A tryptophan on one of the target's helices offered the binder a broad aromatic face, in a site that also took in a phenylalanine, several leucines, a few charged residues and the N-terminal loop. The target was a DUF6869 domain-containing protein from Verrucomicrobiota, possibly just one domain of it, and the binder was an 81-residue helical miniprotein.

Target sequence: MLLDPKIVAQFWLAYWDKSIPERERELSSWVEDLLANAIWKDAEYSLAIVEAIHEADHEQKLIEVFAAGPVEDLLANHGNAVINRIEQKARSDNAFAQVLGGVWQNTMTDEIWNRVKAVRDTSIWADPRR

Starting binder: MRSERLHQEFIERAQRAGVDEEVIFLVYRAIRLFLELAGDYVTAEEIRQLILIARKVAEAKDFDPEDTEKVLRIIEELANE

All structures and effects described here were computed from models of the interface, not measured. Each step altered the parent, meaning the best design so far, and was ranked against it. Replacements always refer to the binder, whose second and third helices faced the target.

In the first step, Glu22→Lys + Glu45→Arg ranked worse. Glu22 had formed a salt bridge with the target's Arg23, while Glu45 only grazed the target's Met1. Lysine would set one positive charge against another, a plausible cause, but the variant could not be placed reliably and neither replacement was tested alone.

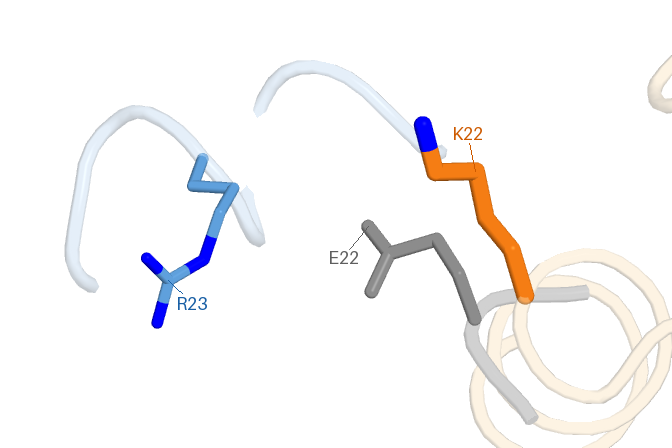
Glu22→Lys beside the target's Arg23, with the old side chain gray, the new one orange and target residues blue. Here and below, any dashes link polar atoms that lie close in one sampled model; the discussion ignores those that don't recur across predictions.

Leu33→Ala + Leu37→Val was predicted to be damaging. On the second helix, Leu33 had covered the target's Phe11 and Ala14, and Leu37 had lain against its Lys6, Ile7 and Gln10. Shortening both may have removed too much nonpolar surface, though the resulting model was too uncertain to show it.

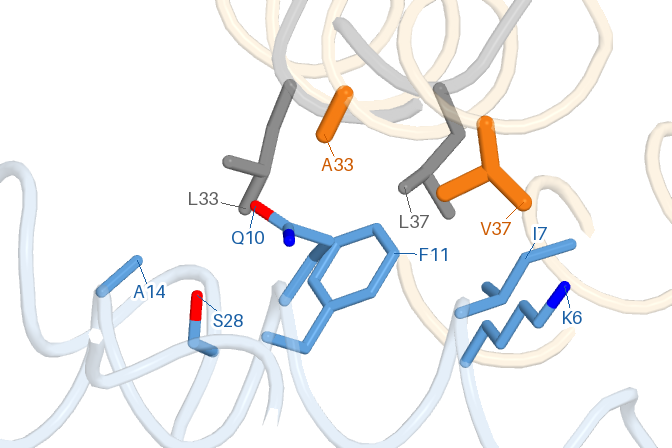
Leu33→Ala + Leu37→Val near the target's Lys6, Ile7, Gln10, Phe11 and Ala14.

Phe25→Pro + Glu36→Ala + Ile53→Val ranked far worse, with no dependable arrangement of the complex. Phe25 had rested on the target's Arg23, Glu36 had brushed its Gln10, and Ile53 had met its Leu3, Ile7 and Phe11. Proline, which lacks the backbone hydrogen a helix needs, was the natural suspect.

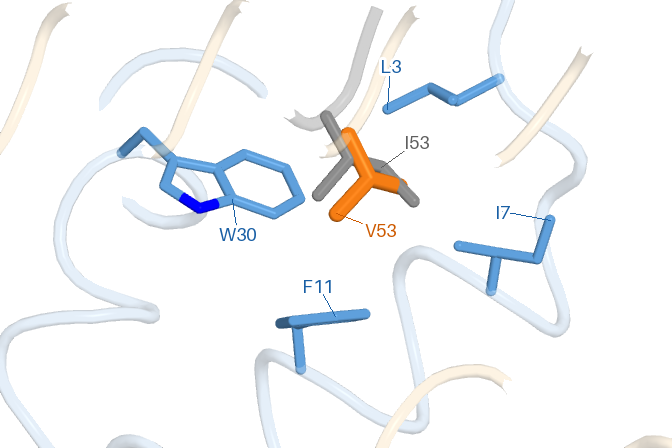
Ile53→Val among the target's Leu3, Ile7, Phe11 and Trp30.

Lys56→His, on the third helix, was predicted to be advantageous and gave a new parent. Lysine had touched only the target's Trp30, whereas histidine reached its Leu34 as well, and the binder's Ile53 also came against Trp30. A compact ring may have fitted this hydrophobic patch better than a flexible, charged chain.

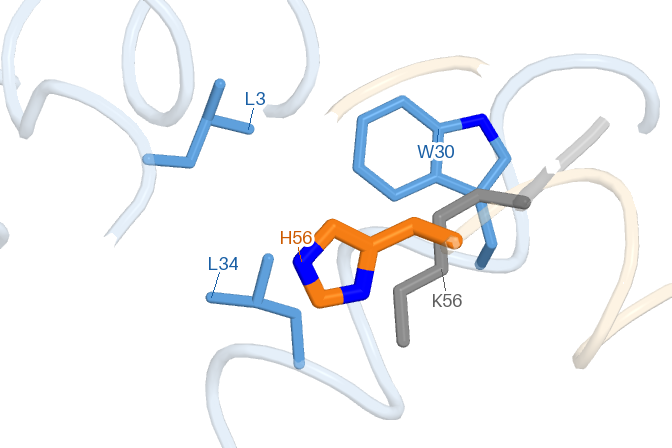
Lys56→His with the target's Leu3, Trp30 and Leu34.

Leu37→Phe + Ile53→Val left the ranking about level, so the parent stayed. Both positions lost the target's Ile7, with Phe37 keeping only its Gln10 and Val53 its Leu3, Phe11 and Trp30. The larger ring evidently bought no extra contact at position 37.

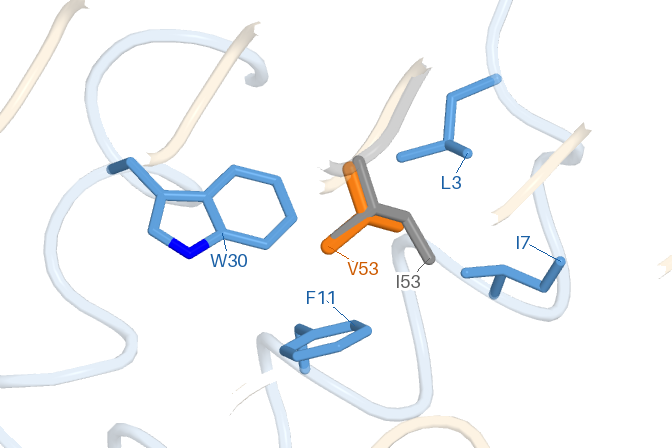
Ile53→Val facing the target's Leu3, Ile7, Phe11 and Trp30.

Leu37→Val + His56→Lys ranked better and was carried forward. Valine touched the target's Lys6 as well as its Ile7 and Gln10, while the restored lysine gave up the target's Leu34. The binder's Glu22 also regained its salt bridge to the target's Arg23. Since histidine had helped earlier, valine was the likelier source of the gain, which would also point to Ala33 as the trouble in the second step.

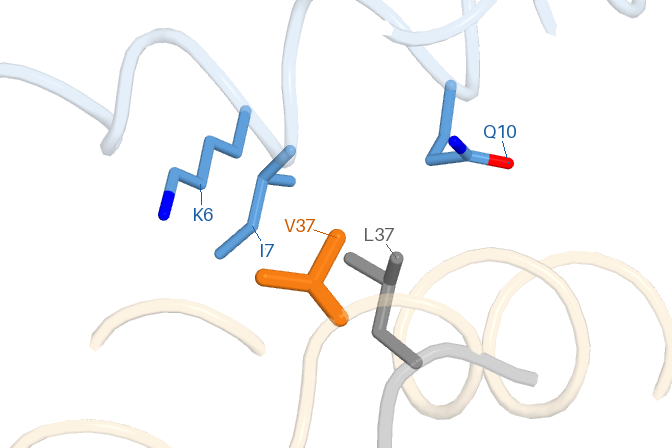
Leu37→Val against the target's Lys6, Ile7 and Gln10.

Lys56→His + Ile75→Leu was predicted to be tolerated, without improving on the parent, and was dropped. This time histidine met the target's Trp30 but missed its Leu34, perhaps explaining the lack of benefit. Position 75, on the fourth helix, stayed clear of the target.

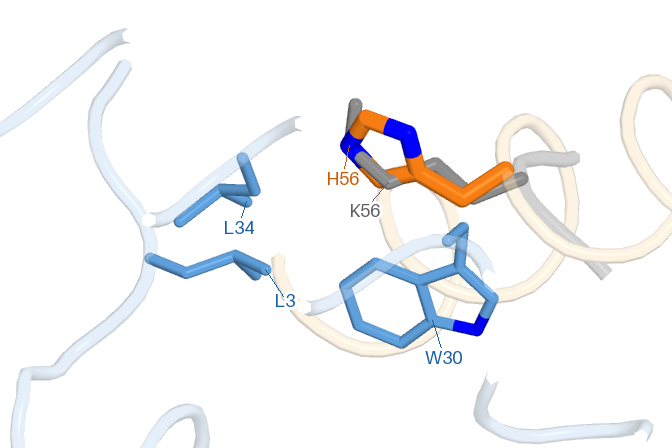
Lys56→His near the target's Leu3, Trp30 and Leu34.

On its own, Leu33→Val ranked worse. Valine kept the target's Phe11 and Ala14 and even added its Gln10, although two contacts elsewhere were lost. Touching more residues need not mean fitting them better: the shorter, branched side chain may have filled the space less well, and it is less suited to a helix.

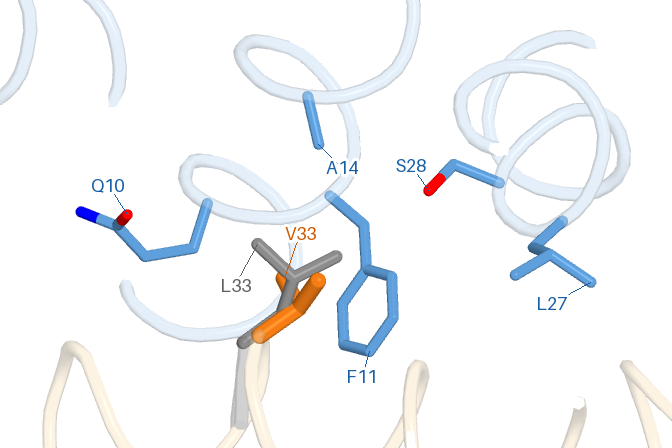
Leu33→Val beside the target's Gln10, Phe11 and Ala14.

Val37→His + Val57→Lys was predicted to be highly damaging. Val37 had sat against the target's Lys6, Ile7 and Gln10, and Val57 had skimmed its Leu27 and Trp30. Larger, polar side chains probably suited these partly hydrophobic surroundings poorly, but no trustworthy placement emerged to apportion the blame.

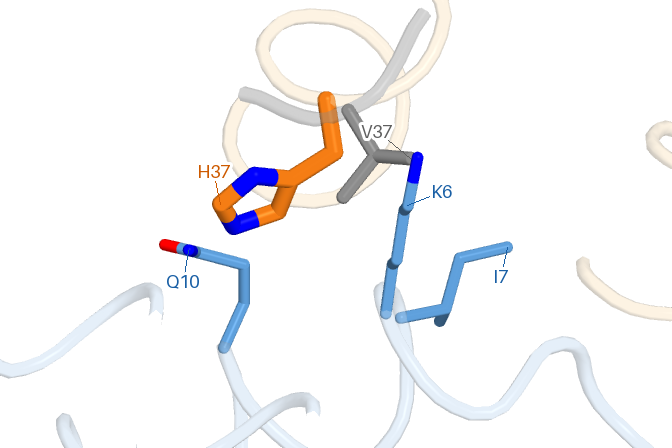
Val37→His, laid onto the earlier design's pose, with the target's Lys6, Ile7 and Gln10.

Phe25→Asp + Ile53→Val ranked better and became the parent. Aspartate abandoned the contacts that phenylalanine had made with the target's Arg23 and Glu24, and valine kept the target's Leu3 and Phe11 but lost its Trp30. Meanwhile the binder's Gln49 gained a hydrogen bond to the backbone of the target's Leu2. A slight reseating may have helped, though the contacts did not clearly explain the result.

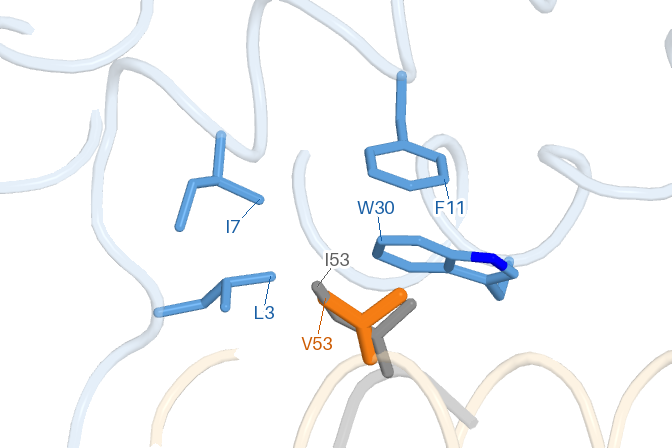
Ile53→Val with the target's Leu3, Ile7, Phe11 and Trp30.

Gln49→Val + Leu52→Ala ranked far worse, and the binder's position became uncertain. Gln49 had hydrogen-bonded to the backbone of the target's Leu2 and Asp4 while touching its Leu3 and Ile7, and Leu52 had covered its Met1 and Leu3. Valine's side chain cannot form such bonds and alanine has little reach, so the pair probably loosened the hold on the N-terminal loop.

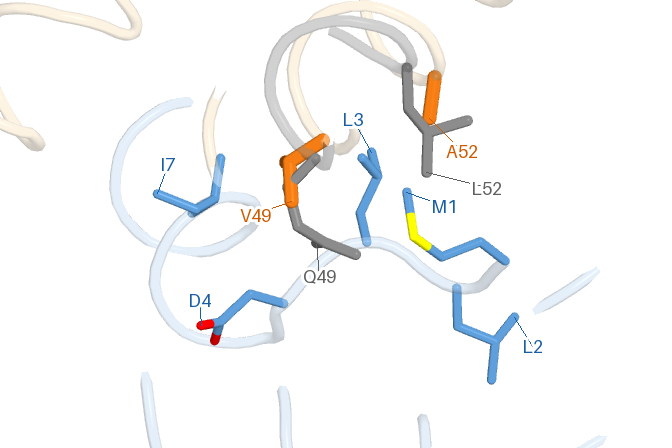
Gln49→Val + Leu52→Ala along the target's Met1, Leu2, Leu3, Asp4 and Ile7.

The predictions found Glu46→Asp + Lys56→His advantageous, and both replacements were kept. Position 46 made no lasting contact before or after, but histidine again extended the contact from the target's Trp30 to its Leu34. Histidine had thus accompanied a gain on both occasions when its introduction added Leu34, although a contribution from Asp46 could not be excluded.

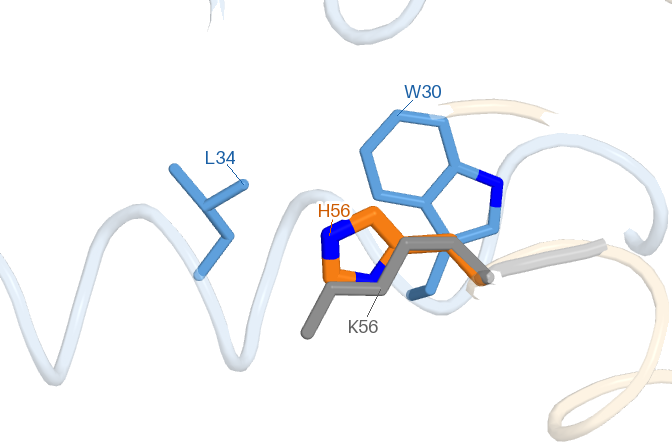
Lys56→His against the target's Trp30 and Leu34.

Glu12→Lys + Ala60→Ser was predicted to be neutral and was not adopted. Serine preserved alanine's contact with the target's Trp30 and added a hydrogen bond to its Ser29, while position 12, on the first helix, lay outside the interface. A new hydrogen bond may yield little when both partners could otherwise bond to water.

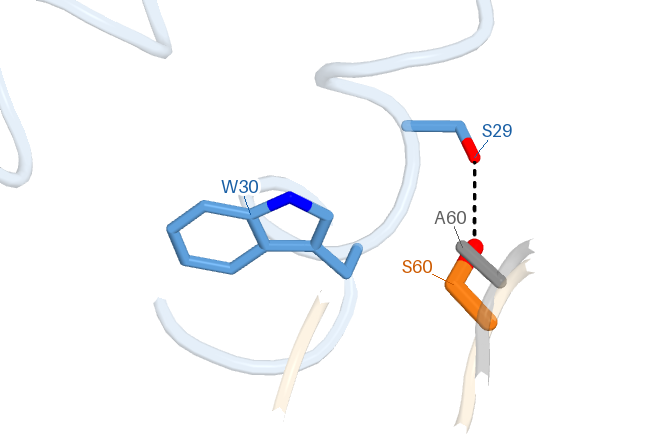
Ala60→Ser next to the target's Ser29 and Trp30.

Glu36→Lys + Ala60→Ser + Ile75→Leu ranked better, and all three entered the parent. Lys36 lay against the target's Gln10, where glutamate had formed a hydrogen bond. Ser60 again bonded to the target's Ser29, and Leu75 remained remote. The latter two had each appeared in a neutral step, hinting at a role for lysine, perhaps through its long aliphatic stem, but nothing isolated it.

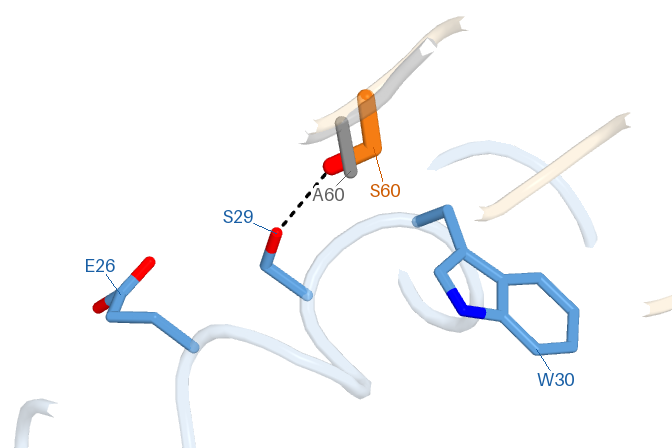
Ala60→Ser with the target's Glu26, Ser29 and Trp30.

Leu52→Ala, alone this time, was predicted to be damaging. Alanine still touched the target's Leu3 but no longer its Met1, and the binder's Gln49 lost its bond to the backbone of the target's Leu2. Leucine therefore seemed both to cover the loop and to steady the neighboring hydrogen bond.

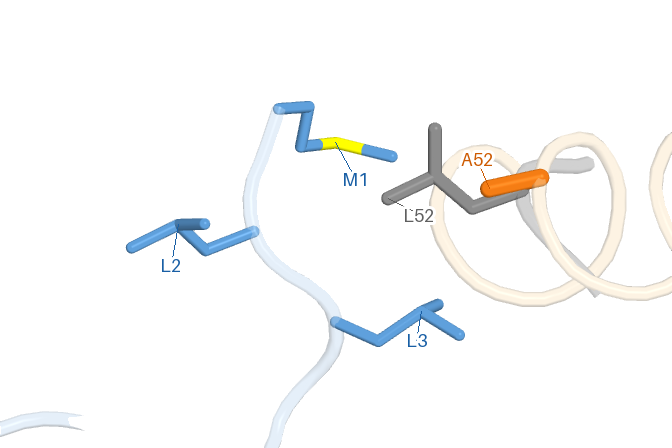
Leu52→Ala beside the target's Met1, Leu2 and Leu3.

Glu45→Ala + Leu52→Phe ranked far worse. Position 45 had no persistent contact either way, and phenylalanine met the target's Met1 and Leu3 just as leucine had. Farther along the helix, however, His56 lost the target's Leu34, and Val57 lost its Leu27 and Trp30. The bulky ring may have wedged the helix away from the surface.

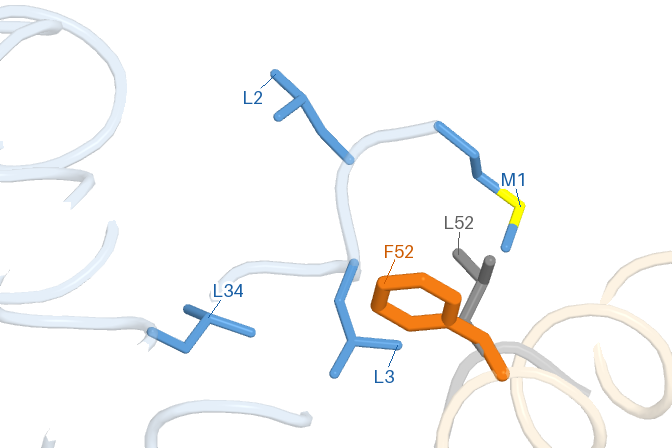
Leu52→Phe among the target's Met1, Leu2, Leu3 and Leu34.

Lys36→Ala + Val57→Met ranked worse. Alanine hardly reached the target's Gln10, and methionine retained its Trp30 but lost its Leu27. New contacts elsewhere, including one between the binder's Ala30 and the target's Phe11, apparently did not compensate.

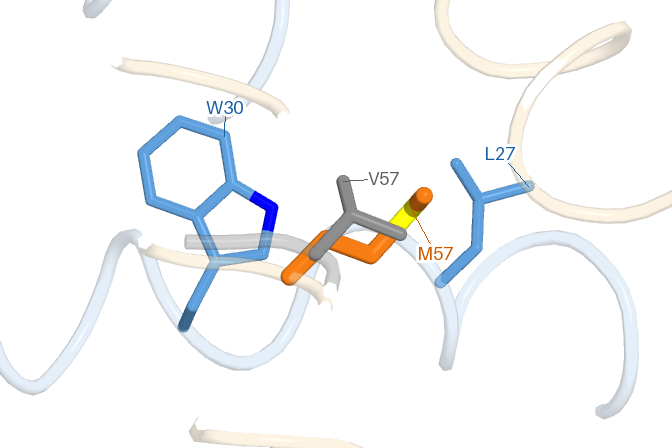
Val57→Met near the target's Leu27 and Trp30.

Val57→Met by itself was also predicted to be damaging. Again the target's Leu27 was lost while its Trp30 remained. This replacement was thus enough to lower the ranking without Ala36, suggesting that compact valine sat between the two target residues better than a long, flexible chain.

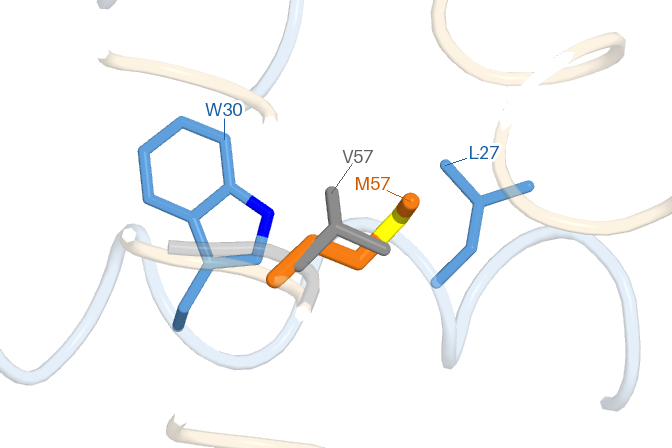
Val57→Met with the target's Leu27 and Trp30.

Glu22→Pro + Val37→Ile + Glu45→Tyr ranked worse. Proline gave up the salt bridge to the target's Arg23, isoleucine touched the same Lys6, Ile7 and Gln10 of the target as valine had, and tyrosine only grazed its Met1 and Asp4. The missing salt bridge was the most visible cost, though the three effects could not be separated.

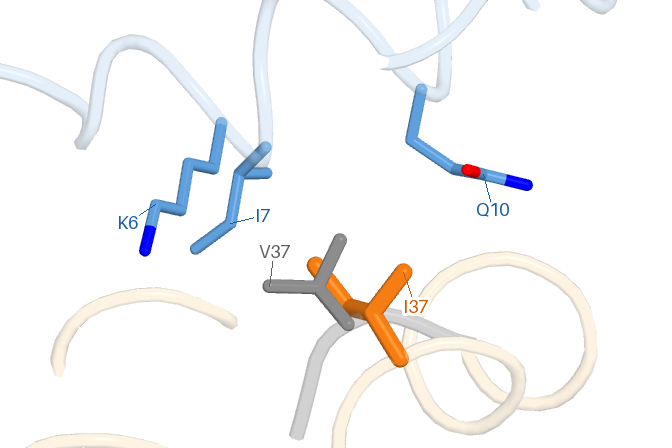
Val37→Ile against the target's Lys6, Ile7 and Gln10.

The best design overall carried Phe25→Asp + Glu36→Lys + Leu37→Val + Glu46→Asp + Ile53→Val + Lys56→His + Ala60→Ser + Ile75→Leu. It ranked far better than the start, and its interface was predicted with confidence.

Final binder: MRSERLHQEFIERAQRAGVDEEVIDLVYRAIRLFLKVAGDYVTAEDIRQLILVARHVAESKDFDPEDTEKVLRILEELANE

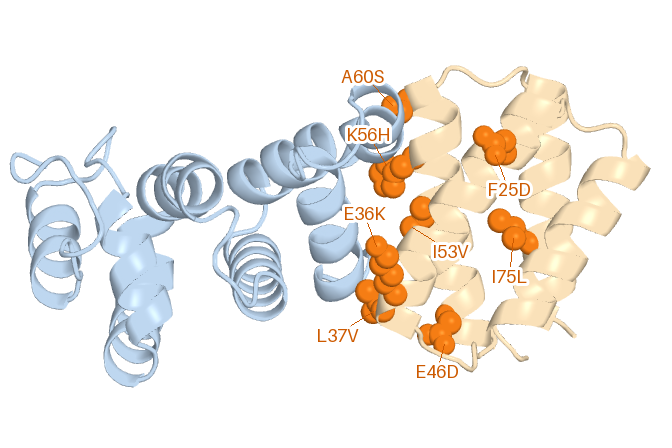
The whole final complex, with the target pale blue, the binder pale orange and side chains that differ from the start shown as orange spheres.

Against this target, the predictions favored hydrophobic side chains of closely matched size. On the binder's second helix, that meant Leu33 over the target's Phe11 and Ala14, and Val37 against its Lys6, Ile7 and Gln10. On the third, it meant Leu52 on the target's Met1 and Leu3, Val53 on its Leu3 and Phe11, and Val57 between its Leu27 and Trp30. His56 looked most useful when it spanned the target's Trp30 and Leu34.

Around this core, the favored design kept Gln49 bonded to the backbone of the target's N-terminal loop, with acidic Glu22 opposite the target's Arg23 and basic Arg29 opposite its Glu24. Lys36 and Ser60 belonged to an improving combination, but their individual value was unresolved. The predictions argued most directly against shrinking the binder's Leu33 or Leu52 and against lengthening Val57. On evidence from combined replacements, they also discouraged an aromatic ring at position 52, larger polar residues at 37 and 57, proline in the second helix, and any loss of Glu22 or Gln49.